Nanobody substitutions against ribosome-binding factor A

A phenylalanine sits in the loop between a helix and a strand of ribosome-binding factor A, the target here. Together with a helix near the end of the chain, these elements form the site for a 125-residue nanobody.

Target sequence: MTYQRYQRVSSLILAELNRILLKQLEFPAALVTMTSVEVQKDLDFAVVKVSVIPDSKEAEALKILRANRRQLQHLLLKKLNIKPMPEIRFEIDKGLAKAAEVEKVFIDIEKKEDAG

Starting nanobody: EVQLVESGGGVVQPGGSLRLSCAASGFTSRNTVSYWYRQAAGIERELIASITTRGTTYYVDSVKGRFTISRDNSENTMYLQMNSLRAEDTGLYYCAKLDIYGRSSSTNLIGIVYWGQGTLVTVSS

Co-folded model of the target and the binder:
């Protein structure tokens, strides 16, 4: 039961953060992906893992996310009504960055298909 | 809504083979990167293989030559063929899918990753 609750909370937070980011934030010259959310013991914290491409933009992306953390936290609480609501924290996901190197080609395709 | 369902896990002896499948439903986009991850007990989830829409593949060194990622012509189902399985391949195997979204007047891109629930692979003698 406790494990299943952590998984559900993680999934809800990730889904809602994705919706908020698409509407609320911009990351200049970077692909920013939230790869996972891990809820800590007792729902105190939720660690949001973030992949940033290129690597040179990681610090800037984290700065933007952290500067908006309170707003993101507020929007999550309003939408999800989880009590207690874990405090979100952001960390870089280095694992996904390797797979994302193939995405240089994919990004070129995306510009042609979705730039309209 | 996009859903990913893994199947094909099971119990197999060392040296054996399994083929995992990842079926996507609710999928409306062709602009994705597909992944297989695995998670052994007490270890963080690790990327083991990926495939792009152009068919470019990546494998982590520990599975090169033993695992093959592929997808069907419709791109609705992805596979992982696992040969020469070892005890250290035991774990929960997840498929994942990355969609990339961009704004038309900007270089800003947002990635959204969808995860499956996982299928268990046990390699034991």

All structures and effects below are computed, not measured, and rest on a model's assessment of the interface. Numbering runs sequentially along each chain, with no antibody scheme. Target residues are marked as such, and all others belong to the binder. Each step is compared with the working design, the best variant so far.

Step 1. Would I regret ordering G111A, as far as binding goes? Prediction: probably, as binding gets far worse. G111 in CDR3 forms a backbone-to-backbone hydrogen bond with target V32, and with alanine no reliable binding pose emerges. Such close strand pairing may leave little room for even a methyl group.

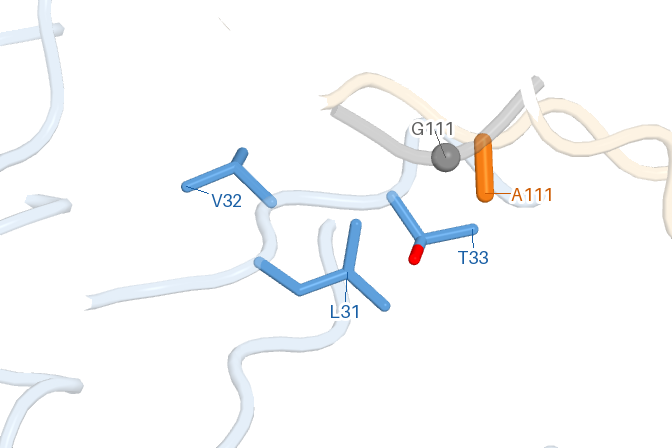
G111A beside target L31, V32 and T33, with the old side chain in gray, the new in orange and target residues in blue. The close-ups each come from a single predicted structure, whose polar contacts are dashed; the discussion ignores those that don't recur across predictions.

Step 2. Is binding up, down or flat after T53W+I110M+G111T? Prediction: far down. Beforehand, T53 in CDR2 rests on target F106, and I110 in CDR3 on target L22 and F27. The variant cannot be placed with confidence. Losing the glycine could be enough, though the other substitutions may contribute.

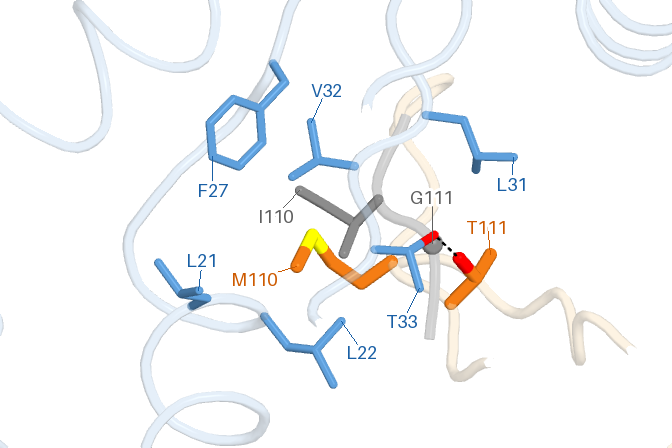
I110M and G111T with target L22, F27 and V32.

Step 3. Is S50T+R54E+Y101N worth synthesizing for tighter binding? Prediction: no, it probably binds worse. In CDR2, position 50 loses a marginal contact with target A99, and position 54 leaves target V105 and I109. In CDR3, the small, polar asparagine gives up the tyrosine's packing against target L22. The binder shifts and I112 also leaves that leucine, so lost nonpolar contact is a plausible cause.

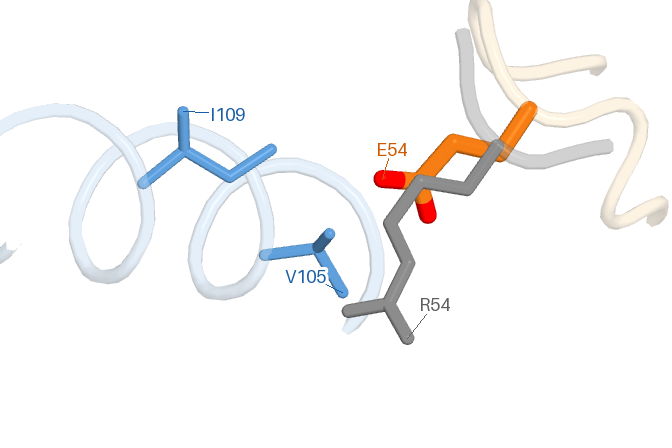
R54E with target V105 and I109.

Step 4. Does R54L+Y101R+I112N make binding stronger or weaker? Prediction: weaker. L54 moves to target D108 and K112, and R101 still reaches target L22. In CDR3, polar N112 keeps target N18 but loses target L22, which probably prefers isoleucine. The pose also shifts, drawing N31, V33 and T53 off target F106.

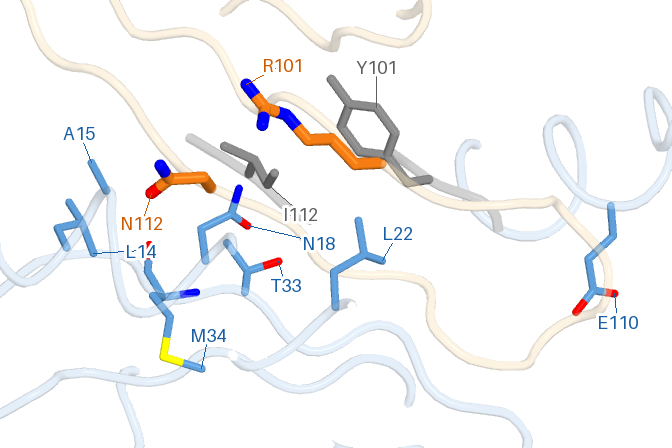
I112N and Y101R with target N18 and L22.

Step 5. With N108S as the only difference, would binding stay the same? Prediction: no, it would increase. N108 in CDR3 hydrogen-bonds to target E26 and lies against target F27. Serine packs against both and bonds to the phenylalanine's backbone. The shorter side chain seems to seat the loop better: T107 gains backbone pairing with target A29, although several contacts with target F106 go. N108S is carried forward.

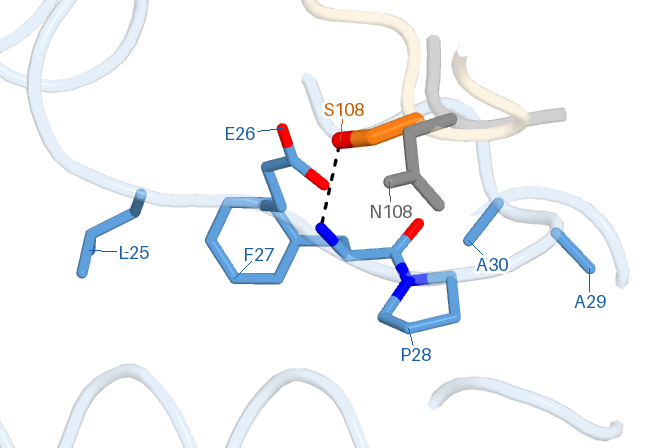
N108S with target E26, F27 and A29.

Step 6. Would I be sorry to have ordered S104R+I110L+G111I? Prediction: probably, since binding is much worse. In the working design, S104 grazes target E113, I110 nestles against target L21, L22 and F27, and G111 pairs with the strand. The variant has no dependable pose, and a branched side chain at 111 is the likeliest obstacle.

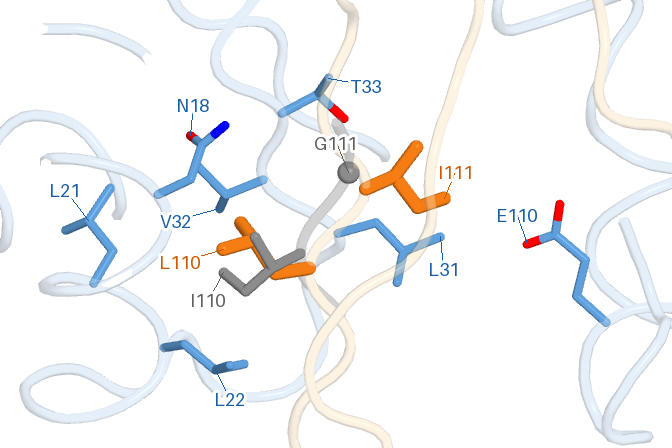
G111I and I110L with target L21, L22 and V32.

Step 7. Up, down or flat: where does T56D+G102N+S104G leave binding? Prediction: about flat. Position 56 in CDR2 loses its packing against target K104, while in CDR3 N102 and G104 only brush target E113 and E26, respectively. New R103 contacts with target L22 and K23 may offset the loss. The working design stays.

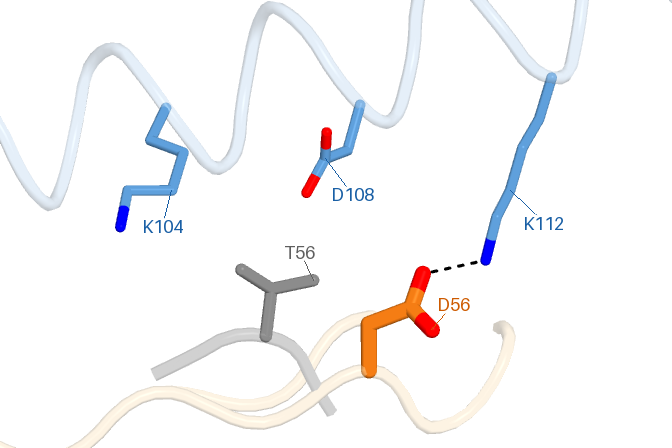
T56D with target K104, D108 and K112.

Step 8. If I want tighter binding, should I make R54D+Y58S+S106R? Prediction: probably not, as binding looks unchanged. Position 54 trades packing against target D108 for a salt bridge to target K112. S58 settles against target E101, and R106 against target E113. These contacts, in a shifted pose, bring no net benefit, and none of the substitutions is kept.

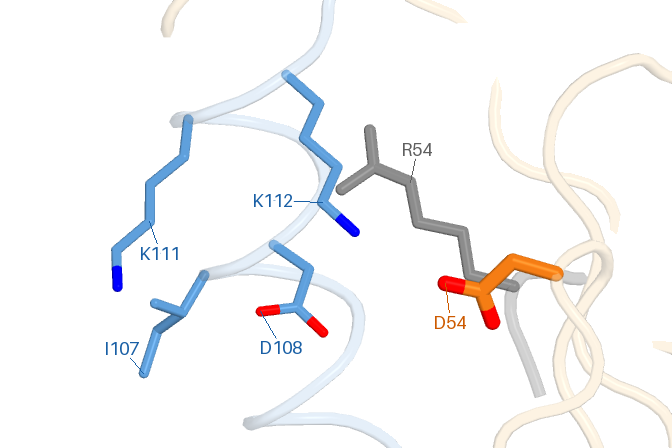
R54D with target D108 and K112.

Step 9. Which word fits the binding of V33W+G102P+V113L, stronger or weaker? Prediction: stronger. In CDR1, a valine that hardly reaches target V105 becomes a tryptophan lying on target L31. In CDR3, position 113 moves from target T33 to T35. P102 has no lasting contact but may stiffen the loop, and its neighbor R103 gains hydrogen bonds to the backbone of target L21 and K23. No single substitution can be credited, and all three are kept.

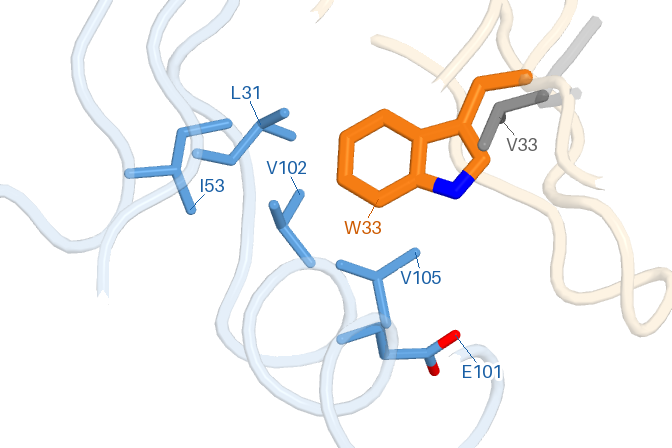
V33W with target L31 and V105.

Step 10. Would binding hold steady with Y58R+S104K+G111S? Prediction: no, it would decrease. R58 loses a faint contact with target A99, and K104 lacks the serine's side-chain hydrogen bond to target E26. S111 keeps the strand pairing and adds a bond to target T33, but L98 and I100 lose their packing on that strand. Even a small side chain here may displace nearby residues.

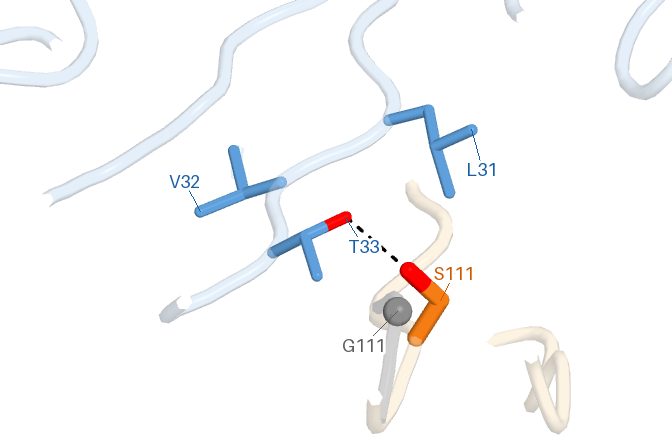
G111S with target L31, V32 and T33.

Step 11. Is R103Y+T107I+I112V an order I would regret? Prediction: probably, because binding falls sharply. R103 hydrogen-bonds to the backbone of target L21, L22, K23 and L25, as suits an arginine at a helix end. Tyrosine keeps only the bond to target L22. I107 packs against target P28 and A29 but loses the threonine's bonds to the backbone of target A29 and A30. V112 keeps the same partners, so the missing hydrogen bonds look like the main cost.

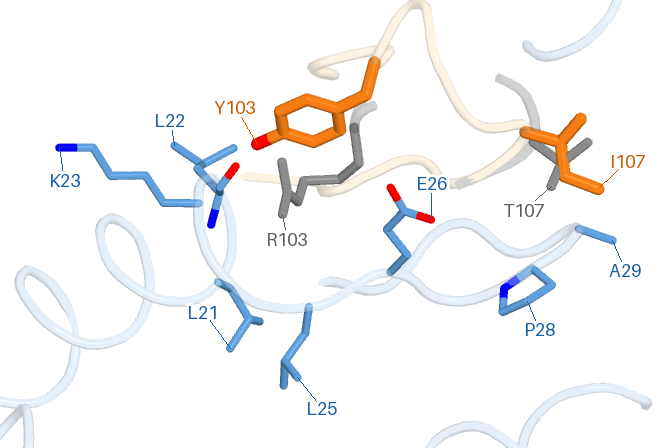
R103Y and T107I with target L22, K23, P28 and A29.

Step 12. Does binding rise, fall or stay flat after N31Y? Prediction: roughly flat. N31 in CDR1 has no stable partner, whereas tyrosine lies against target I109 and K112 and bonds to the former's backbone. The contacts do not explain the lack of gain. The working design is unchanged.

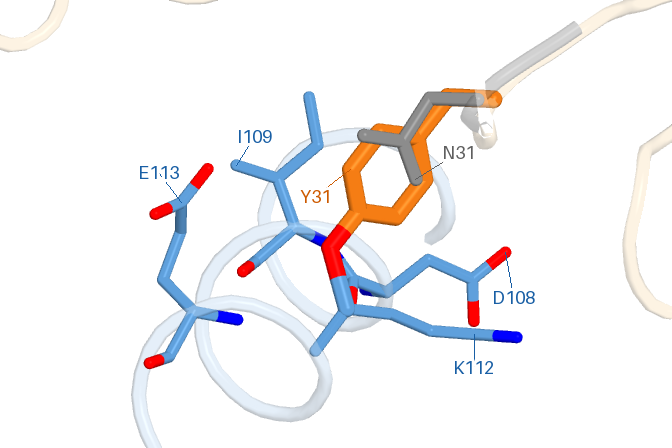
N31Y with target I109 and K112.

Step 13. Is T107S+G111A+L113V worth making for a tighter binder? Prediction: no, it probably binds far worse. S107 keeps its hydrogen bonds but stops packing against target A29. A111 still pairs with target V32, and both it and V113 now touch target T33. Meanwhile I100 leaves target L31, and R103 loses bonds to the helix end. Crowding at 111 again fits, though it is not isolated here.

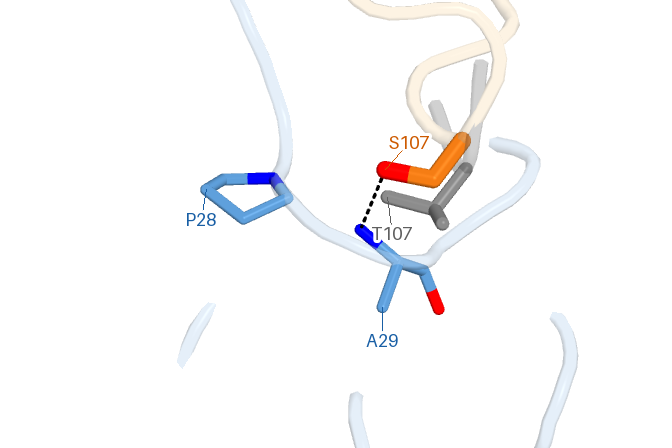
T107S with target P28 and A29.

Step 14. Stronger or weaker: how does N31Y+T32S+W33V bind? Prediction: stronger. In a shifted pose, Y31 packs against target F106, I107 and E110 and hydrogen-bonds to that glutamate. S32 just reaches target E103, and position 33 moves from target L31 to A99. Since N31Y alone is neutral in step 12, the tyrosine may need smaller neighbors to reach this helix face. All three substitutions are carried forward.

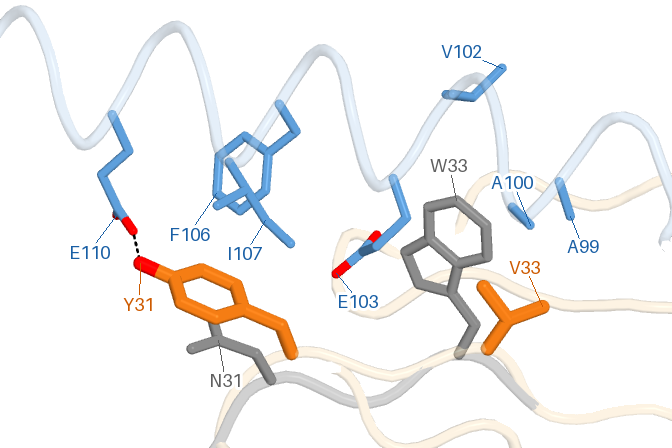
W33V and N31Y with target A99, F106, I107 and E110.

Step 15. If Y31F+S50K+T53A were the only change, would binding be the same? Prediction: no, it would drop. Lacking the hydroxyl, F31 loses the bond to target E110 and moves to target K112. A53 loses the threonine's hydrogen bonds to target E103. K50 gains a salt bridge to target E101, apparently too little to compensate.

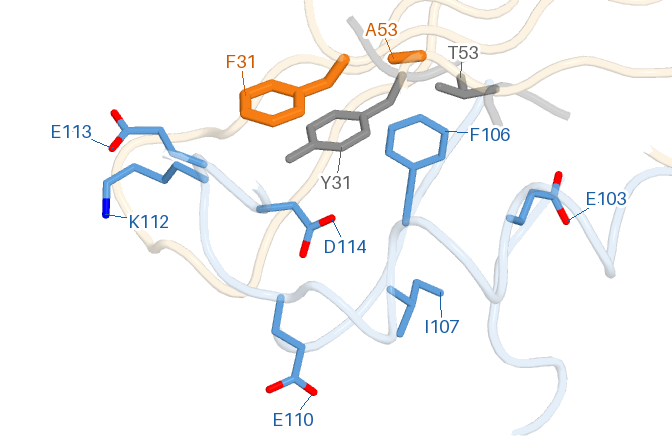
Y31F and T53A with target E103, E110 and K112.

Step 16. Would I regret choosing S32R+Y35R+Y101F? Prediction: probably, as binding worsens. R32 loses a light touch on target E103, while R35 and F101 keep the tyrosines' partners, target A97 and L22. These small contact changes leave the decline unexplained.

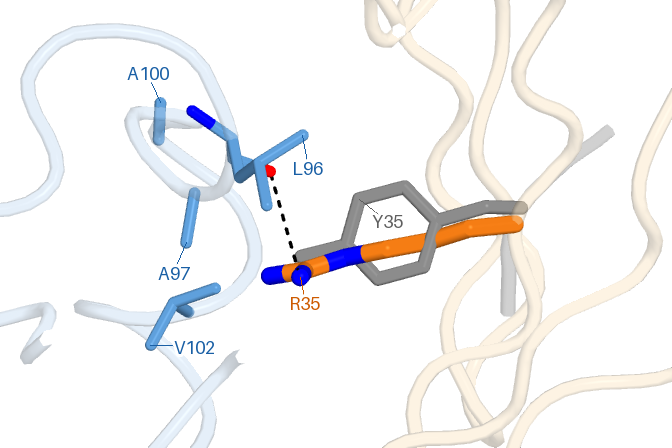
Y35R with target L96 and A97.

Step 17. Is binding up, down or flat with T53S+P102R+S104G? Prediction: about flat. S53 loses the bonds to target E103, R102 loses the proline's packing against target K111, and G104 skims target E26. R103 gains contact with target Q24. The lost contacts appear dispensable in this combination, and the working design stays.

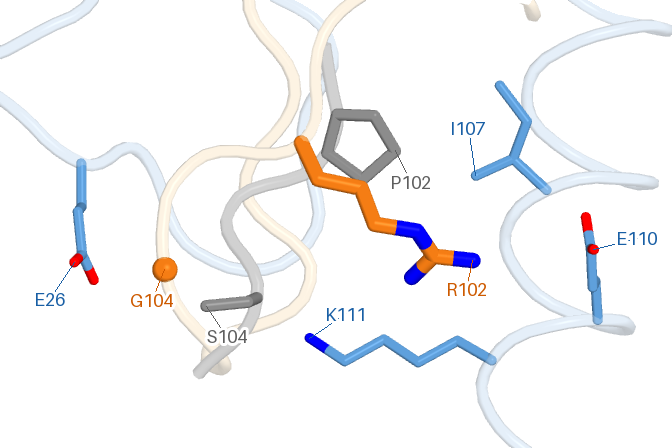
P102R and S104G with target E26 and K111.

The best design overall comes from step 14. It differs from the start by N31Y+T32S+G102P+N108S+V113L and is predicted to bind far better, with a confidently modelled interface.

Final nanobody: EVQLVESGGGVVQPGGSLRLSCAASGFTSRYSVSYWYRQAAGIERELIASITTRGTTYYVDSVKGRFTISRDNSENTMYLQMNSLRAEDTGLYYCAKLDIYPRSSSTSLIGILYWGQGTLVTVSS

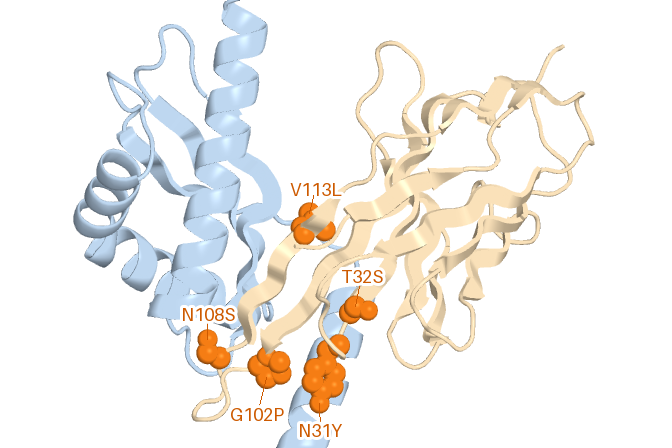
The whole final complex, with the target in pale blue, the binder in pale orange and side chains that differ from the start as orange spheres.

The predictions favor a CDR3 that pairs closely with the target strand, through the backbones of L109 and G111. Keep glycine at 111, since every variant with a side chain there fares worse. Serine at 108 suits the loop around target F27 and is the only gain traced to one substitution. Large nonpolar or aromatic side chains at 101, 110 and 112 cover target L22, while arginine at 103 and threonine at 107 bond to the target backbone.

On the target's last helix, the predictions favor tyrosine at 31 with small neighbors, its ring against target F106 and I107 and its hydroxyl toward target E110, though this evidence comes from combined substitutions. Avoid small polar replacements around target L22 and changes that break the CDR3 hydrogen bonds, and do not expect an added salt bridge at the edge of the site to guarantee a gain.